The starting design is a 119-residue nanobody that sits against a largely helical face of an EAL domain-containing protein from Enterobacterales. Its structures and all effects on binding come from computational prediction, so they are plausible estimates rather than measurements.

Target: MIITSFIAEPIMTTSGQLVGCELLTRFHCQDLPVLNSKYFIMAMDNERKRELLTRQLQAIELRASWFRDHRLFCTVNVDTLQARLCVYDSGITHLLDKLEFVRLEISEDFEGLELGIDHPVLRTMLNVGYRLFLDDLGSGRANVAALTTGCYEGLC

Starting nanobody: QVQLVESGGGLVQAGGSLRLSCAASGIISSISTMGWYRQAPGKERELVAGILLQFGDTYYADSVKGRFTISRDNAKNTVYLQMNSLKPEDTAVYYCAARVKKRPDLRYWGQGTQVTVSS

Backbone model:
């Protein structure tokens, strides 16, 4: 019924140099696209979100040599539950440890985001060595909303 | 360099309760996260509950939320899983796990303790 696919969207510097990709997830129901993939994911229960994140990381793993050979990073969006899975779930932590070029992008709907670096889950993610992007910086340099233009300056 | 010892498993009737304990020893200052996993025959090991030792944040699988409680005793370096309203579906070997603050991920496992819930 629901078909899930993954797309690697290029991330370019202002000078046009490819620096990474963002992993995007698309859902289709009977060949019709689900228009708000973020909202669709937010409605999933814990197990489905765990399975989705696992599938996203496995899809990136299939292309790991390409990312490494070209020295590119890959961003993966995580919501509040998925960020917790990144510190609690052994399968996901195992995949992330194999994928050093993956960066985790924190959703703007992330619960407790106002705590910033003092957030217990975010602090733990940094302590174990994950690289994070925080989507609360709507500066003139770049933000997630500008990804459709092909010009992007991310945070590391 | 970290040893984990589980205890508290056993046979219990549906609706009953058990409390599992996991005592950590060795180089425990490097542990960031502890948790409980379970594995029923023919199934994959699944995360049941977790706790961040430094911050006290907790996590529960949907199947146990509201029935199980993870807690800790820092003085004894022990993590507990209080399991209430047990169901036959909770029958499994329960494993304690500890994650250290390293990359690549280092995770230690206990030997496991059997929980059997009869109806």
């Amino acid at each position: 019924m629901i078909i899930t696919s993954f797309i690697a969207e290029p991330i370019m510097t202002t000078s046009g140099q490819l620096v990474g990709c963002e992993l995007l997830t698309r859902f289709h129901c009977q060949d019709l696209p689900v228009l708000n993939s973020k909202y669709f994911i937010m409605a999933m229960d814990n197990e489905r979100k765990r399975e989705l994140l696992t599938r996203q990381l496995q899809a990136i793993e299939l292309r790991a040599s390409w990312f490494r050979d070209h020295r590119l990073f890959c961003t993966v969006n995580v919501d509040t539950l998925q960020a917790r899975l990144c510190v609690y779930d052994s399968g996901i932590t195992h995949l992330l440890d194999k994928l050093e070029f993956v960066r985790l992008e924190i959703s703007e709907d992330f619960e407790g985001l106002e705590l910033g670096i003092d957030h217990p889950v975010l602090r733990t993610m940094l302590n174990v060595g994950y690289r994070l992007f925080l989507d609360d910086l709507g500066s003139g340099r770049a933000n997630v909303a500008a990804l459709t233009t092909g010009c992007y300056e991310g945070l590391c | 360099q970290v040893q984990l010892v589980e205890s508290g498993g056993g046979l219990v009737q549906a609706g009953g309760s058990l409390r599992l304990s996991c005592a950590a020893s060795g180089i425990i200052s490097s542990i960031s996260t502890m948790g409980w996993y379970r594995q029923a025959p023919g199934k994959e090991r699944e995360l049941v509950a977790g706790i961040l030792l430094q911050f006290g944040d907790t996590y529960y699988a949907d199947s146990v939320k509201g029935r199980f409680t993870i807690s800790r005793d820092n003085a004894k370096n022990t993590v507990y899983l209080q399991m209430n309203s047990l169901k036959p579906e909770d029958t499994a070997v329960y494993y304690c796990a500890a994650r250290v603050k390293k990359r690549p991920d280092l995770r230690y496992w206990g030997q496991g303790t059997q929980v059997t819930v009869s109806s």

Residues are numbered sequentially along each chain, without an antibody numbering scheme. The binder's Thr33 in CDR1, framework Tyr37 and Leu47, and Leu52, Asp57 and Tyr59 in CDR2 gather around the target's Tyr88. CDR3 lies along a neighbouring patch that includes the target's Thr93, Asp97 and Tyr130. Each variant is compared with the working design, the best one so far.

Mutating lysine 102 to arginine in CDR3 makes predicted affinity much lower. The lysine only grazes the target's Val128, yet with arginine the binder has no reliable pose. So slight a contact does not explain the loss.

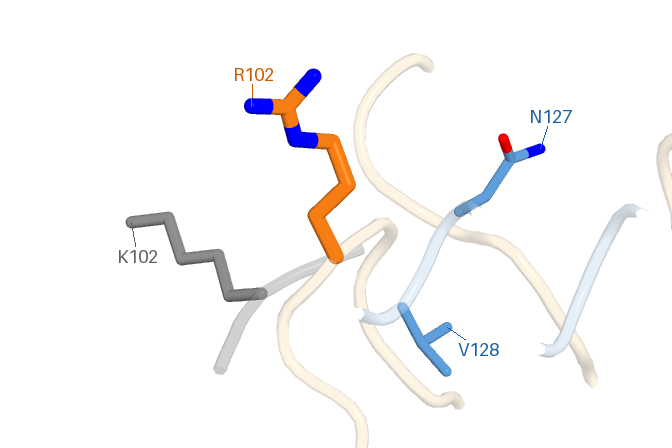
Lysine 102 to arginine near target Asn127 and Val128, with the old side chain gray, the new one orange and target residues blue. Dashes in these pictures mark polar contacts in a single prediction; the discussion ignores those that don't recur across predictions.

Predicted affinity is also much lower with aspartate 57 to asparagine, in CDR2. The aspartate forms a salt bridge with the target's Arg84, hydrogen-bonds to Tyr88 and rests against Pro120. Asparagine has a similar shape but no charge, and the complex cannot be modelled with confidence, suggesting that the carboxylate helps anchor the loop.

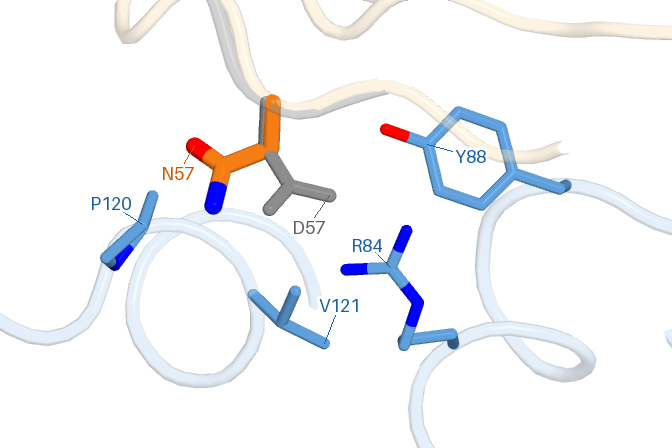
Aspartate 57 to asparagine, overlaid beside target Arg84, Tyr88, Pro120 and Val121.

Changing arginine 103 to serine in CDR3 leaves predicted affinity about the same. The arginine pairs with the target's Asp97, bonds to the Leu96 backbone and lies against Gly129 and Tyr130, whereas serine just brushes Asp97. The binder's Arg99 picks up a salt bridge to Asp97, which may compensate. Arg103 stays.

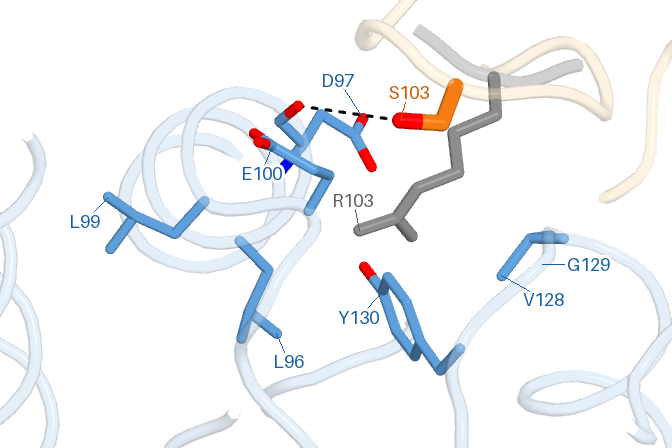
Arginine 103 to serine, with target Leu96, Asp97, Gly129 and Tyr130.

With lysine 102 to tyrosine, predicted affinity is lower. The binder adopts another pose, in which the ring lies against the target's Asp109 and Arg141. These contacts belong to a different arrangement and do not reveal why the original site favors lysine.

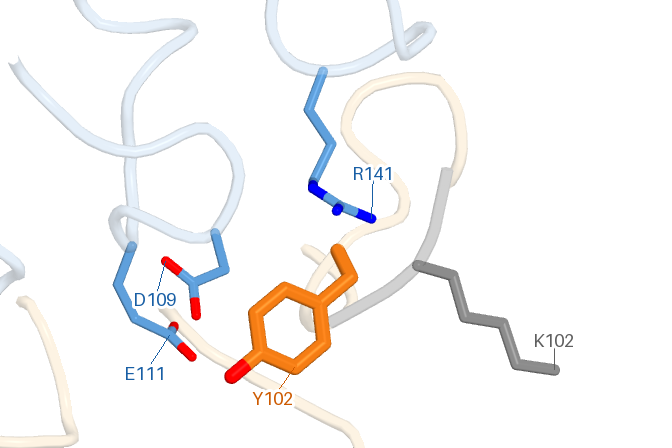
Lysine 102 to tyrosine, overlaid near target Asp109, Glu111 and Arg141.

The variant carrying arginine 107 to aspartate, in CDR3, has higher predicted affinity. Arginine leans on the target's Ser90 and bonds to Thr93, while aspartate hydrogen-bonds to Ser90 and His94. A short acceptor may suit this polar patch, and the binder's Thr58 also gains a backbone bond to target Tyr88. This variant becomes the working design.

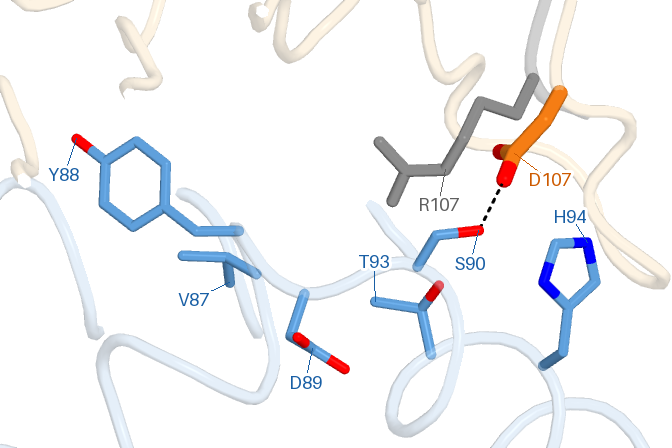
Arginine 107 to aspartate, with target Ser90, Thr93 and His94.

In CDR1, threonine 33 to arginine gives much lower predicted affinity. Threonine fits against the target's Tyr88, but the arginine ends up in a different pose, paired with target Glu114 and touching Leu115. The crowded surroundings of Tyr88 probably cannot accommodate a long, charged side chain here.

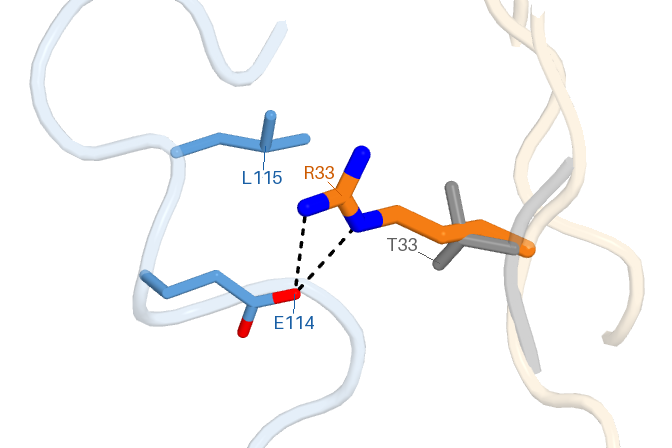
Threonine 33 to arginine, overlaid near target Glu114 and Leu115.

Predicted affinity is higher after mutating lysine 101 to proline in CDR3. Contact shifts from the target's Asn127 to Val128. The binder's Pro104 gains a backbone bond to target His94, and its Asp105 no longer crowds the like-charged target Asp97. Proline restricts the backbone and may hold the loop in a more suitable shape. The mutation is carried forward.

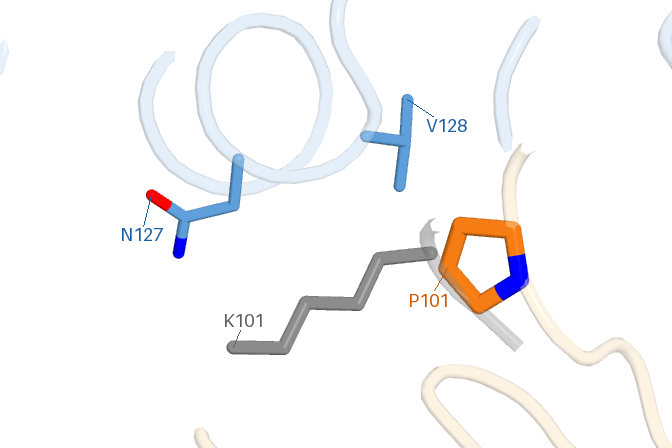
Lysine 101 to proline, with target Asn127 and Val128.

Replacing arginine 99 with lysine in CDR3 yields much lower predicted affinity. Here the arginine hydrogen-bonds to the target's Thr93 and Tyr130 and forms a salt bridge with Asp97. With lysine the pose changes, leaving only a faint touch on target Glu114. Positive charge alone seems insufficient without arginine's reach and multiple hydrogen-bond donors.

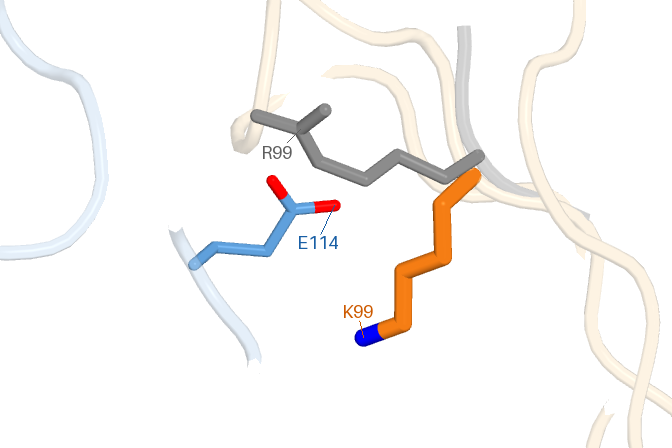
Arginine 99 to lysine, overlaid near target Glu114.

For aspartate 57 to glycine, predicted affinity is much lower. Glycine removes the side chain that engages the target's Arg84 and Tyr88, and no dependable pose emerges. Added flexibility may contribute, but the missing carboxylate is what this variant shares with the asparagine one.

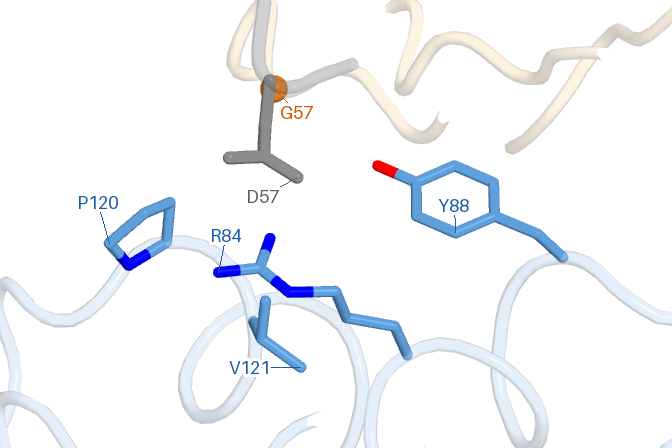
Aspartate 57 to glycine, with target Arg84, Tyr88, Pro120 and Val121.

The mutation of aspartate 105 to serine, in CDR3, brings higher predicted affinity. The aspartate has no consistent partner in the working design, whereas serine bonds to the target's Asp97 through both backbone and side chain. A neutral hydroxyl can plausibly approach an acid that would repel a carboxylate. The binder's Arg99 meanwhile gives up its salt bridge to Asp97 and bonds to the backbone of target Val87. Ser105 joins the working design.

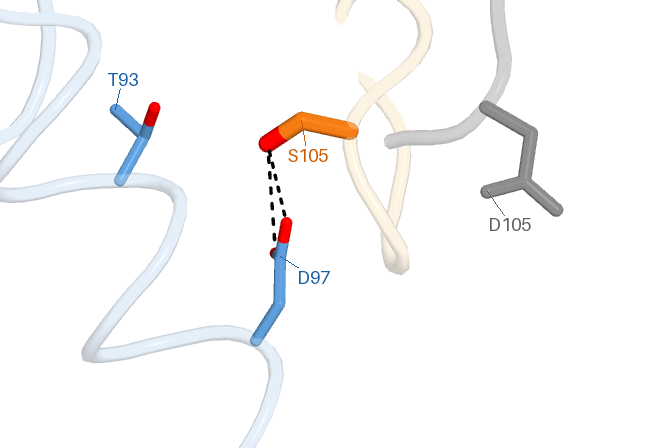
Aspartate 105 to serine, overlaid beside target Thr93 and Asp97.

Predicted affinity is far lower when CDR2 carries leucine 52 to tyrosine. Leucine nestles among the target's Tyr88, Pro120 and Thr124, while the tyrosine variant finds no convincing placement. The larger, rigid ring probably does not fit this space.

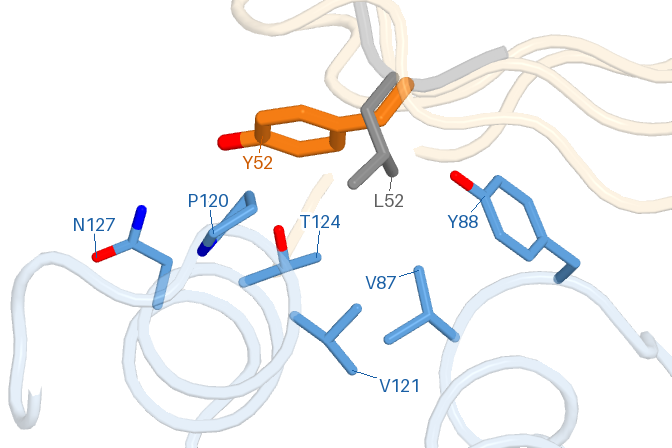
Leucine 52 to tyrosine, with target Tyr88, Pro120, Val121 and Thr124.

Arginine 99 to proline results in much lower predicted affinity. The hydrogen bond to the target's Val87 backbone disappears, and proline rests against Ser90 instead of Thr93. The binder's Arg103 also loses its hold on target Leu96 and Val128, so the disturbance appears to spread along CDR3 despite a few new contacts elsewhere.

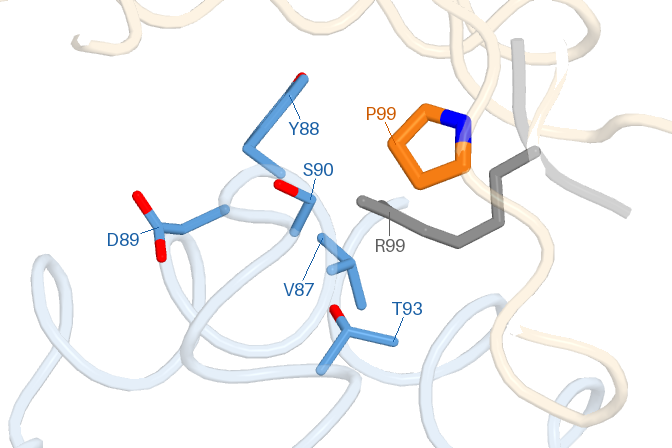
Arginine 99 to proline, with target Val87, Ser90 and Thr93.

With arginine 99 to asparagine, predicted affinity is lower, though the drop is smaller than with lysine or proline. Asparagine can donate hydrogen bonds but is probably too short here: it misses the target's Val87 backbone and scarcely reaches Thr93.

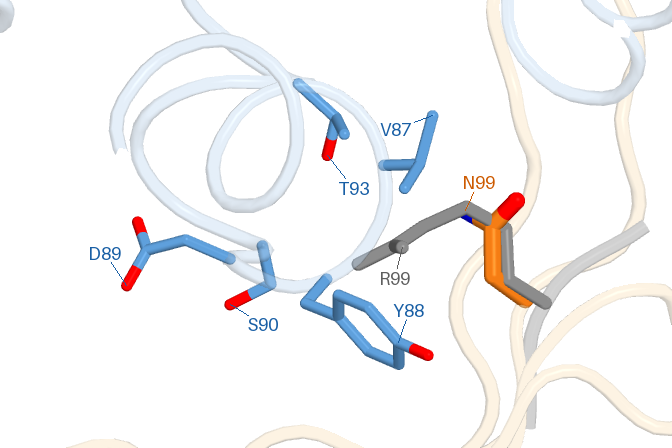
Arginine 99 to asparagine, with target Val87, Ser90 and Thr93.

Reverting aspartate 107 to arginine leaves predicted affinity essentially unchanged. By now the aspartate only skims the target's Ser90 and Thr93. Arginine restores its original contacts with both, while the binder's Thr58 loses backbone bonds to target Arg84 and Tyr88 and other CDR2 contacts form. The earlier advantage of aspartate thus seems to depend on the rest of the loop. The working design keeps Asp107.

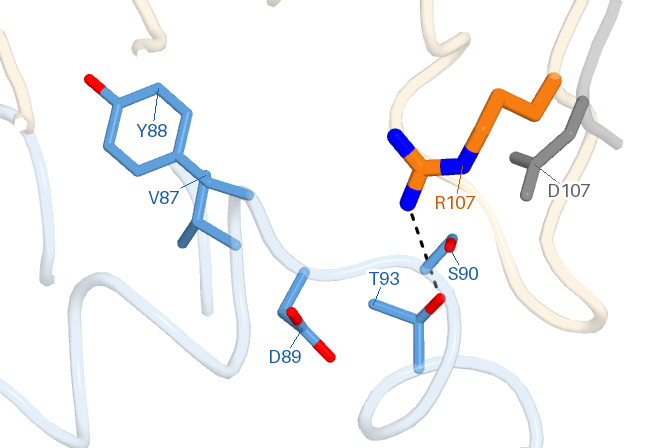
Aspartate 107 to arginine, with target Asp89, Ser90 and Thr93.

The variant with leucine 52 to phenylalanine has much lower predicted affinity. The ring keeps contact with the target's Tyr88 and Thr124 and trades Pro120 for Val87 and Val121, but the binder's Asp57 and Thr58 each lose a hydrogen bond to Tyr88. Extra bulk seems to disturb these neighbours, and the tyrosine result points the same way.

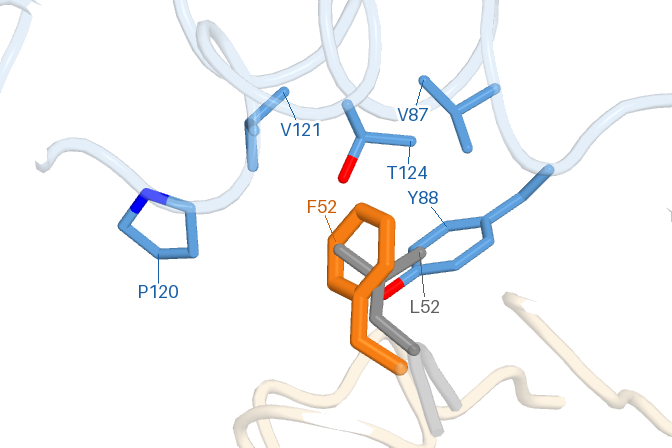
Leucine 52 to phenylalanine, with target Val87, Tyr88, Pro120, Val121 and Thr124.

The best design combines arginine 107 to aspartate, lysine 101 to proline and aspartate 105 to serine, all in CDR3. Its predicted affinity is much higher than that of the starting design, and its interface is modelled with confidence.

Final nanobody: QVQLVESGGGLVQAGGSLRLSCAASGIISSISTMGWYRQAPGKERELVAGILLQFGDTYYADSVKGRFTISRDNAKNTVYLQMNSLKPEDTAVYYCAARVPKRPSLDYWGQGTQVTVSS

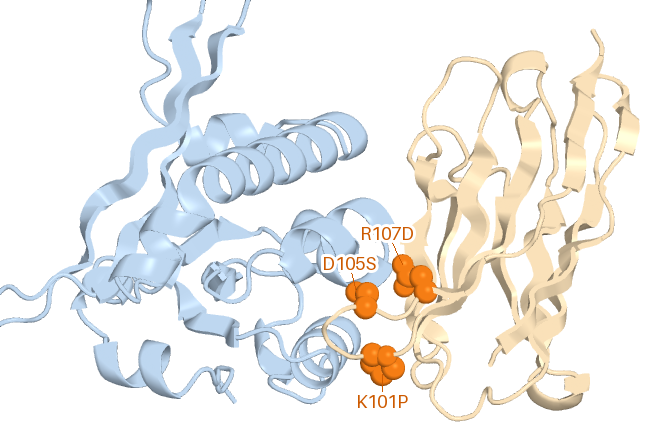
The whole final complex, with the target pale blue, the binder pale orange and side chains that differ from the start as orange spheres.

Against this target, the predictions favor a close fit around its Tyr88. On the binder, that means a compact Thr33, an aliphatic Leu52 and an acidic Asp57 facing target Arg84, supported by Tyr37, Leu47 and Tyr59, which were not varied. In CDR3 they favor arginine at 99 to reach the target's backbone, proline at 101, lysine at 102 for reasons the contacts leave unclear, and a small neutral donor at 105 beside target Asp97. Positions 103 and 107 appear more forgiving. They disfavor a long charged residue at 33, aromatic rings at 52, loss of the charge at 57, shorter replacements at 99 and an acid at 105.